Substitutions in a minibinder against a glutathione S-transferase

The target was a glutathione S-transferase from Cucujiformia.

Target sequence: MKVKLYGTIISPPTRAVLMCAKALGVDLQLINIDLVASEQISEEFMKINPCHTIPVLEDCDGFIVSDSHAINGYLVDKYGKNDLLFPKDPKVRATINHRLHFDSSVFFVKGVNIVKPLVFGGGVQPDELETKLEVLKEVFVVVERMLEQSKSLYIAGNEFSIADFSFASTITQWNIFVPYADFPKIKSYIERIQKLPFYEANKEGLSECTTLIASFLRR

Starting binder sequence: DDLEAEIDELIRLLRRLNIDPELVRILARQARRSRNRRRVVKRLIRLMKRFLRSGDPDISRRRLQRIIARMLFRRFFYNDDGDDEDLELLE

Here is the predicted structure of the unmutated complex.
């Protein structure tokens, strides 16, 4: 019986979970959310996802957890052959958790604050867009500093962790707004991750989501 | 098979409406992946035929492209369901 993931590859957090599952060798069944939801389907998802977010994981035993950052921690702890992606050492784990919370509350959300009004709010005025782009760019400066000051290969240290699935999906998606090639440490970091086999799970959805966002920028 | 024939019909209708080829490709791929894909495709075909019957193809095309893009993005922001009259046409 497979572990189920409710989401879509268009969603960067869904891709972060897909990369993690591939790295762990976990056989996930992606259940794509219907484009046209019926009333029953909406109520079904409200029962398993009171926060109304994607992705949502449903384990074989009926355990349910939402938020890609929590999902990936669970996948490592439950299905990992070892703890290398989410070590038990308190200092390492605290650093990884900091990066996960930073992605959730600061990094990913700043790009969402551009996409929402652009797609659903009828557009964004040029001066408002410039301000939002500067806010997101400031986060890229912070991420560059994280990599520079730690001199680490990855975002939470010299070993790859679940934080890197989140940052790879977020950085590559927000590249449409803030080119990461302008940030030497971020560029090298993404190039390292792009060579890893599980990165394949990010590519199709990244391309599709970027195309969709771009269609609203040319309006 | 029956699903692919219905997707081909959807693609033909989208092309008649001059929908951006990139959006057509993305929508077709995502419709194949949808949980209730036969129902989704049938509803999309019905919507496309409704727009083909309208008297203003430019307004219909712009509205349809907005509906398609918002529908694909709705699941990006699942908990942001506000009132959207364009998406209500699919109900």
């Amino acid at each position: 019986m497979k572990v189920k993931l409710y989401g879509t590859i268009i969603s960067p957090p869904t891709r972060a979970v897909l990369m993690c599952a591939k790295a762990l060798g976990v056989d996930l069944q992606l259940i794509n959310i219907d484009l046209v939801a019926s009333e029953q389907i909406s109520e079904e998802f409200m029962k398993i996802n009171p926060c109304h977010t994607i992705p949502v994981l449903e384990d074989c035993d009926g355990f349910i957890v939402s938020d890609s950052h929590a999902i990936n921690g669970y996948l490592v702890d439950k299905y990992g052959k070892n703890d290398l992606l989410f070590p038990k050492d308190p200092k390492v784990r605290a650093t990884i958790n900091h990066r996960l919370h930073f992605d959730s509350s600061v990094f990913f959300v700043k790009g969402v604050n551009i996409v929402k009004p652009l797609v659903f709010g009828g557009g964004v005025q040029p001066d408002e867009l410039e301000t939002k782009l500067e806010v997101l760019k400031e986060v890229f400066v912070v991420v560059e500093r994280m990599l520079e000051q730690s001199k680490s290969l990855y975002i939470a240290g010299n070993e790859f962790s679940i934080a890197d699935f989140s940052f790879a999906s977020t950085i590559t998606q927000w590249n449409i707004f803030v080119p990461y090639a302008d940030f030497p440490k971020i560029k090298s970091y993404i190039e390292r991750i792009q060579k890893l086999p599980f990165y394949e799970a990010n590519k199709e959805g990244l391309s599709e989501c970027t195309t969709l966002i771009a269609s609203f920028l040319r309006r | 098979d029956d699903l692919e024939a219905e997707i081909d019909e959807l693609i033909r209708l989208l092309r008649r409406l001059n929908i951006d080829p990139e959006l057509v490709r993305i929508l077709a791929r995502q419709a194949r992946r949808s949980r209730n894909r036969r129902r989704v495709v049938k509803r999309l075909i019905r919507l496309m035929k409704r727009f083909l019957r309208s008297g203003d193809p430019d307004i219909s095309r712009r509205r349809l492209q907005r509906i398609i893009a918002r529908m694909l993005f709705r699941r990006f922001f699942y908990n942001d369901d506000g009132d959207d009259e364009d998406l209500e046409l699919l109900e």

All structures and effects on binding were estimated computationally, and none was measured.

Trial 1. With S34Q, R75V and Y78G in place, the target was predicted to be engaged better than by the starting sequence. In a binder loop, Gln34 exchanged the serine's hydrogen bond to target Asp34 for bonds to the backbone of target Ile33 and Leu35. In helix 4, Val75 kept the arginine's contact with Ile33 and added target Thr8 and Leu35, a largely nonpolar patch that plausibly suited valine. Loop position 78 made little contact before or after. No substitution could be credited alone, and all three entered the parent sequence.

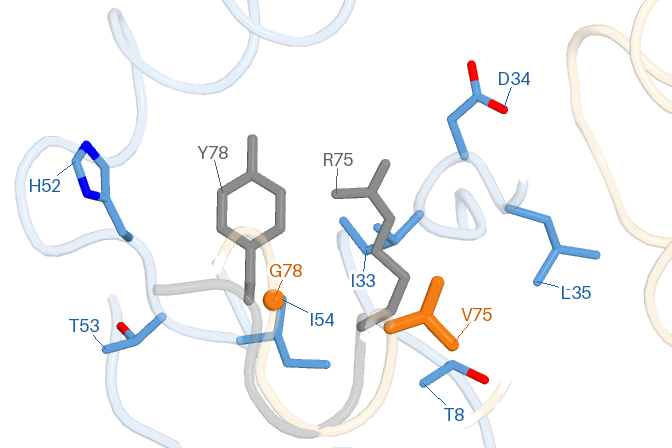
R75V and Y78G near target Thr8, Ile33, Leu35 and His52, with old side chains gray, new ones orange and target residues blue. Each close-up shows one of several predicted models, with close polar atoms joined by dashes; the description keeps to bonds found in a majority of the models.

Trial 2. R70W was examined next and was predicted to reduce binding. Arginine and tryptophan at this helix 4 position both rested against target Phe120, so the large ring found no new partner. Binder Phe76 gained a contact with target Trp174, and the contacts did not explain the decline. Arg70 was retained.

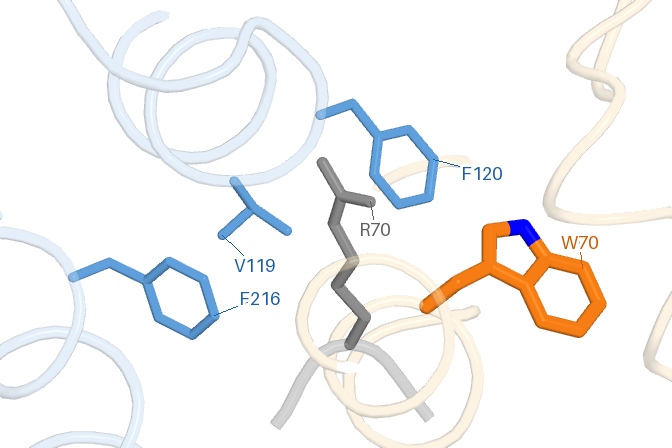
R70W beside target Val119, Phe120 and Phe216.

Trial 3. The expected effect of F73Q on affinity was strongly detrimental. Phe73, in helix 4, had occupied a hydrophobic site formed by target Val115, Val119, Phe120, Cys209, Leu212, Ile213 and Phe216. The variant could not be placed reliably on the target, presumably because a flexible polar amide could not replace the buried ring. It was discarded.

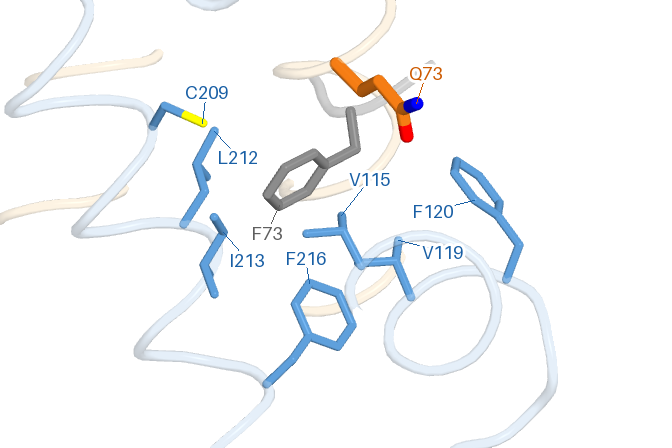
F73Q, laid onto the parent's pose, among target Val115, Val119, Phe120, Leu212 and Phe216.

Trial 4. Carrying R35Q, the binder was predicted to bind better than the parent sequence. Both side chains at this loop position lay against target Ile31, while binder Asn79 and Asp81 gained contacts with target His52 and Phe120, respectively. Arg35 had lost its salt bridge to target Glu44 in trial 1, so removing an unpaired positive charge may have helped. Gln35 was carried forward.

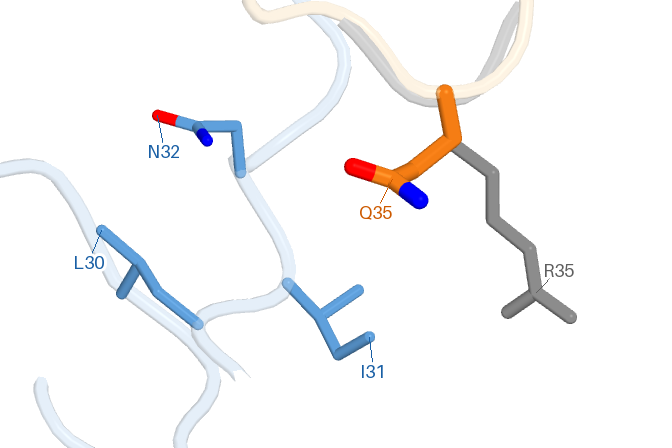
R35Q beside target Leu30, Ile31 and Asn32.

Trial 5. With F73Y in place, modelled engagement was far worse than for the parent sequence. Tyr73 kept target Val115, Val119 and Phe120 and reached Lys116, but lost Cys209 and Leu212. Nearby, binder Leu72 lost target Ile10, and binder Phe76 lost target Phe108. In this background, the added hydroxyl may have forced an unfavorable shift of helix 4. Phe73 was retained.

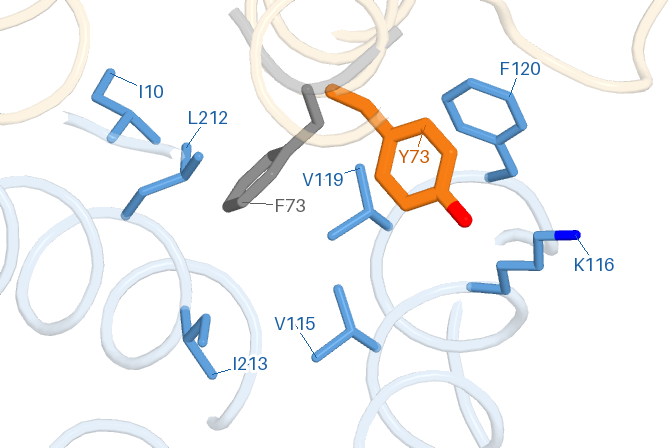
F73Y among target Val115, Lys116, Val119, Phe120 and Leu212.

Trial 6. For F76I, the prediction was enhanced binding. At the end of helix 4, Phe76 had contacted target Ser11, Pro12 and Phe108. Ile76 instead lay against target Ile10 and Ser11 and hydrogen-bonded to Ser11 through the backbone, suggesting that a smaller side chain let the helix approach this loop. Binder Phe77 took over Phe108, and binder Phe73 exchanged target Cys209 and Leu212 for Lys116. Ile76 joined the parent sequence.

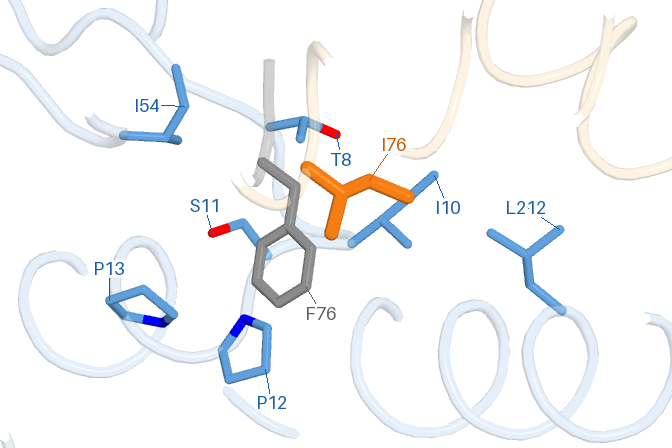
F76I beside target Ile10, Ser11 and Pro12.

Trial 7. The computed effect of E22D with F73Y on affinity was beneficial. Asp22, in helix 2, kept the glutamate's contact with target Thr211 and added a salt bridge to target Arg218. Tyr73 touched the same target residues as the phenylalanine: Val115, Lys116, Val119 and Phe120. Unlike in trial 5, the ring had already left Cys209 and Leu212, which may have made the hydroxyl tolerable. Both substitutions were adopted, although their contributions were not separated.

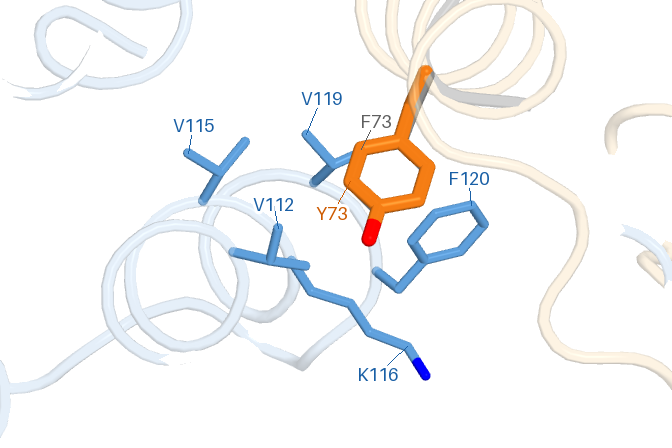
F73Y among target Val112, Val115, Lys116, Val119 and Phe120.

Trial 8. Carrying L23F and L44Y, the binder was expected to bind far worse than the parent sequence. In helix 2, Leu23 had only grazed target Leu212 and Ser215, whereas Phe23 pressed against both and Phe216. In helix 3, Tyr44 kept the leucine's contact with target Val36. The extra bulk may have displaced the binder, since its Ile26 lost target Glu208, its Gln30 lost target Ile10, and its Gln34 lost the hydrogen bond to target Leu35. Neither substitution was kept.

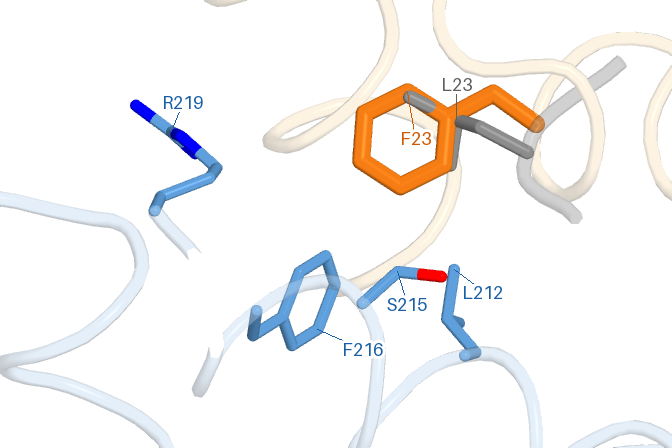
L23F beside target Leu212, Ser215 and Phe216.

Trial 9. With R29K and M71Q in place, the target was predicted to be engaged about as well as by the parent sequence. Lys29, in helix 2, preserved the arginine's salt bridge to target Glu208, suggesting that either positive side chain could serve. In helix 4, Gln71 replaced the methionine's marginal contacts with target Leu35 and Val36 by a hydrogen bond to the Leu35 backbone. The pair was not adopted.

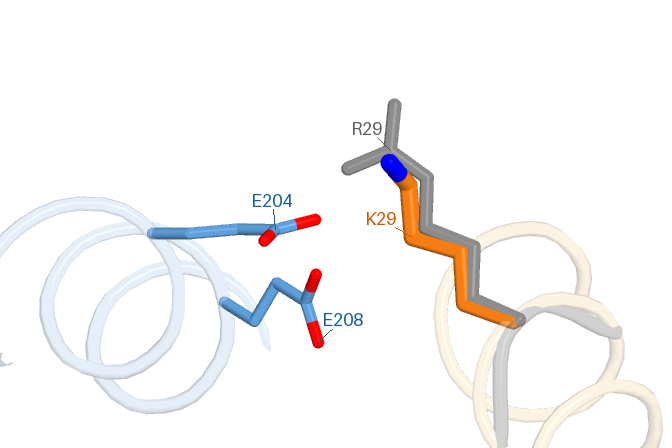
R29K near target Glu204 and Glu208.

Trial 10. N79D was predicted to leave binding essentially unchanged. Asn79, in the loop after helix 4, had formed a main-chain hydrogen bond with target His52, which Asp79 only brushed. The bond and the side-chain amide therefore appeared to matter little. Asn79 was retained.

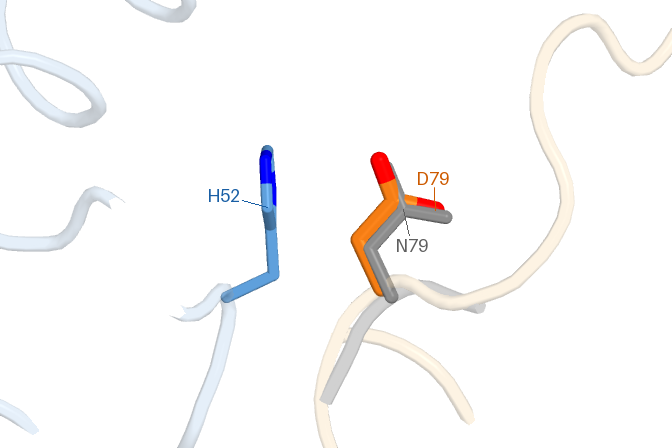
N79D beside target His52.

Trial 11. No appreciable effect on affinity was expected from R43V with L90I. Position 43 in helix 3 and position 90 in helix 5 both touched target Val36 before and after. That contact probably required only some aliphatic surface, which all these side chains offered. The parent sequence stood.

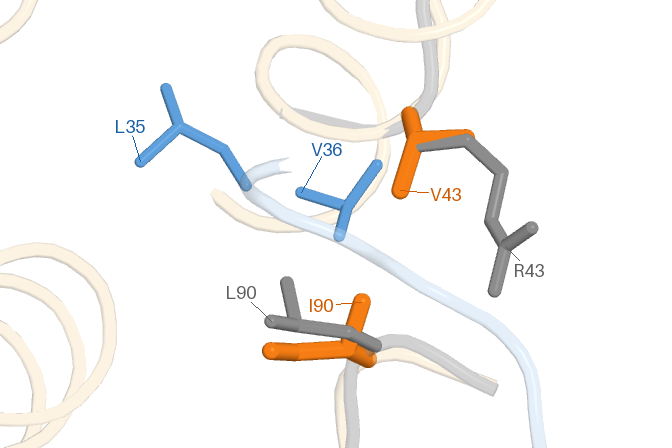
R43V and L90I near target Leu35 and Val36.

Trial 12. Carrying L23F, L44Y and M71Q, the binder was predicted to bind worse than the parent sequence. Phe23 lay against target Leu212 and Phe216, Tyr44 added a hydrogen bond to target Asp34, and Gln71 again bonded to the backbone of target Leu35. However, binder Ile26 lost target Glu208 and Thr211, and binder Gln30 lost target Ile10. The decline was smaller than in trial 8, so Gln71 may have partly offset the aromatic pair. The variant was discarded.

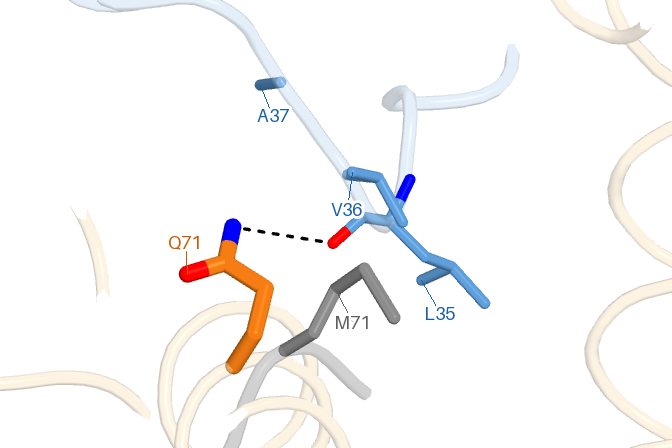
M71Q beside target Leu35, Val36 and Ala37.

Trial 13. With I26V, N36H and N79D in place, modelled engagement was worse than for the parent sequence. In helix 2, the shorter Val26 kept target Thr211 but exchanged Glu208 for Leu212. Loop position 36 had no lasting target contact in either form, and Asp79 kept the main-chain bond to target His52. As N79D alone had been neutral, I26V was a plausible cause, although N36H could not be excluded. None was kept.

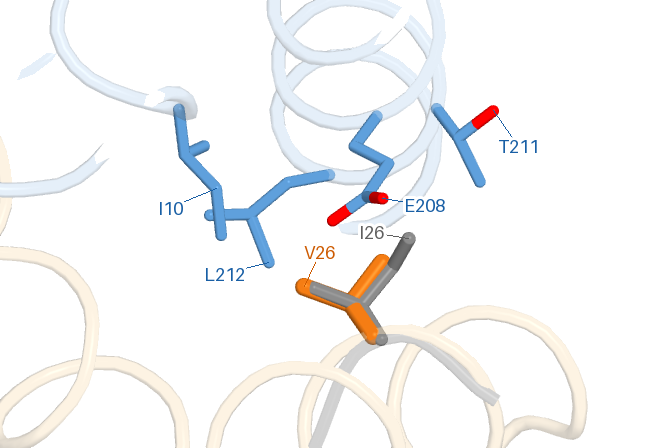
I26V among target Ile10, Glu208, Thr211 and Leu212.

Trial 14. For D20R with Y73D, the prediction was greatly reduced binding, and no reliable bound arrangement emerged. Asp20, in the loop before helix 2, had paired with target Arg218, which an arginine would be expected to repel. Asp73 replaced the ring against target Val115, Val119 and Phe120 with a small charged group, recalling the polar substitution in trial 3. Either change could have been responsible, and both were discarded.

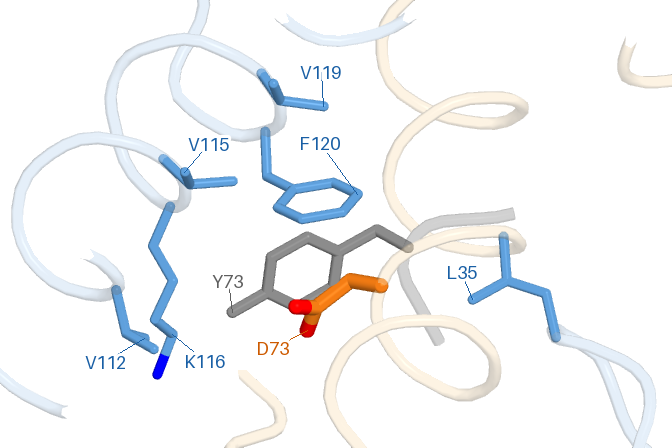
Y73D among target Val115, Lys116, Val119 and Phe120.

Trial 15. The computed effect of Q35E on affinity was negligible. Glu35 lay against target Ile31 as the glutamine had. Together with trial 4, this suggested that shedding arginine mattered more than the choice between amide and acid. Gln35 was retained.

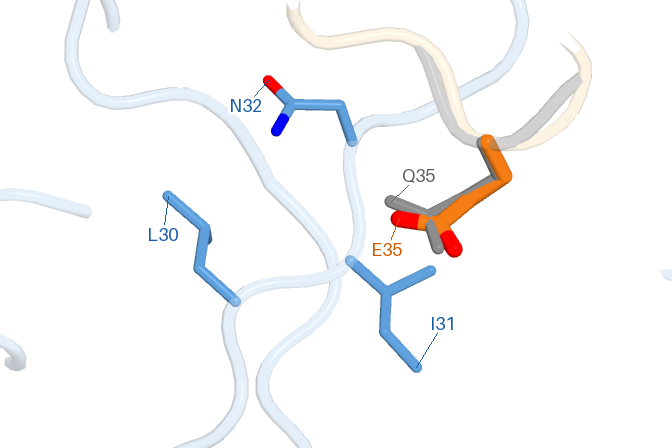
Q35E beside target Leu30, Ile31 and Asn32.

Trial 16. Carrying L23M and R61K, the binder was expected to bind much like the parent sequence. Met23 skimmed target Ser215 and Phe216, as leucine had skimmed Leu212 and Ser215. Position 61, in helix 4, had no persistent target contact with either side chain. These conservative changes at peripheral sites were not adopted.

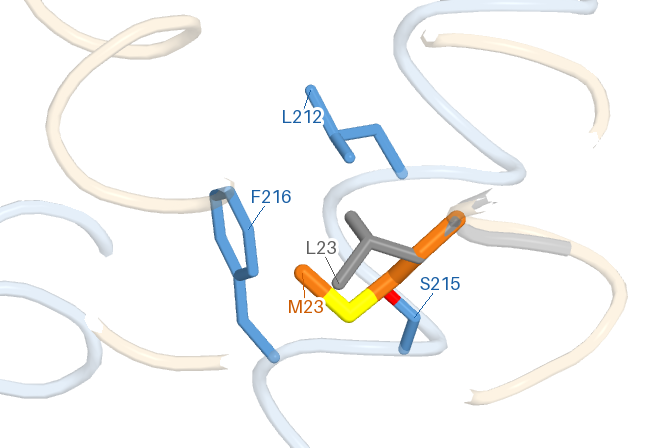
L23M near target Leu212, Ser215 and Phe216.

The best design was that of trial 7, combining E22D, S34Q, R35Q, F73Y, R75V, F76I and Y78G. It had a confidently modelled interface and was predicted to bind far better than the starting sequence.

Final binder sequence: DDLEAEIDELIRLLRRLNIDPDLVRILARQARRQQNRRRVVKRLIRLMKRFLRSGDPDISRRRLQRIIARMLYRVIFGNDDGDDEDLELLE

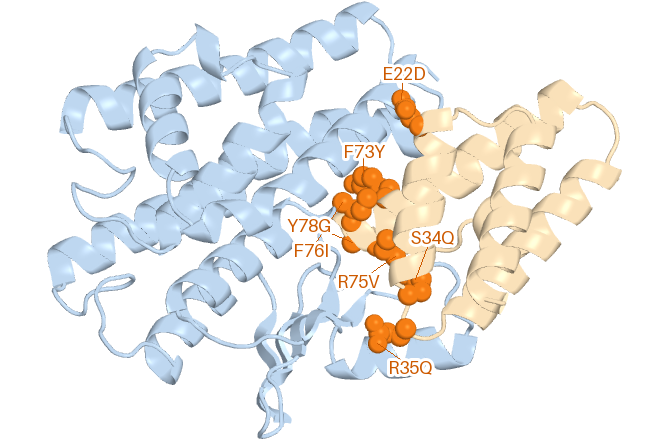
The final complex, with the target pale blue, the binder pale orange and side chains differing from the start shown as orange spheres.

Overall, the predictions favored a hydrophobic face on binder helix 4. Position 73 needed an aromatic ring against target Val115, Val119 and Phe120, with tyrosine succeeding only alongside Ile76 and Asp22. Branched aliphatic residues suited position 75, against target Ile33 and Leu35, and position 76, against target Ile10 and Ser11. Binder Phe77 covered target Phe108, Val112 and Trp174.

In and around helix 2, the favored design used complementary charges: Asp20 and Asp22 for target Arg218, and Arg29 and Arg33 for target Glu208. Binder Ile26 lay against target Glu208 and Thr211. In the following loop, binder Gln34 bonded to the target backbone, and glutamine or glutamate suited position 35 better than arginine.

The predictions argued against replacing the ring at position 73 with a small polar or charged side chain, against tryptophan at 70, and against paired aromatics at 23 and 44. Shortening Ile26 and reversing the charge at 20 were suspect, but neither was tested alone.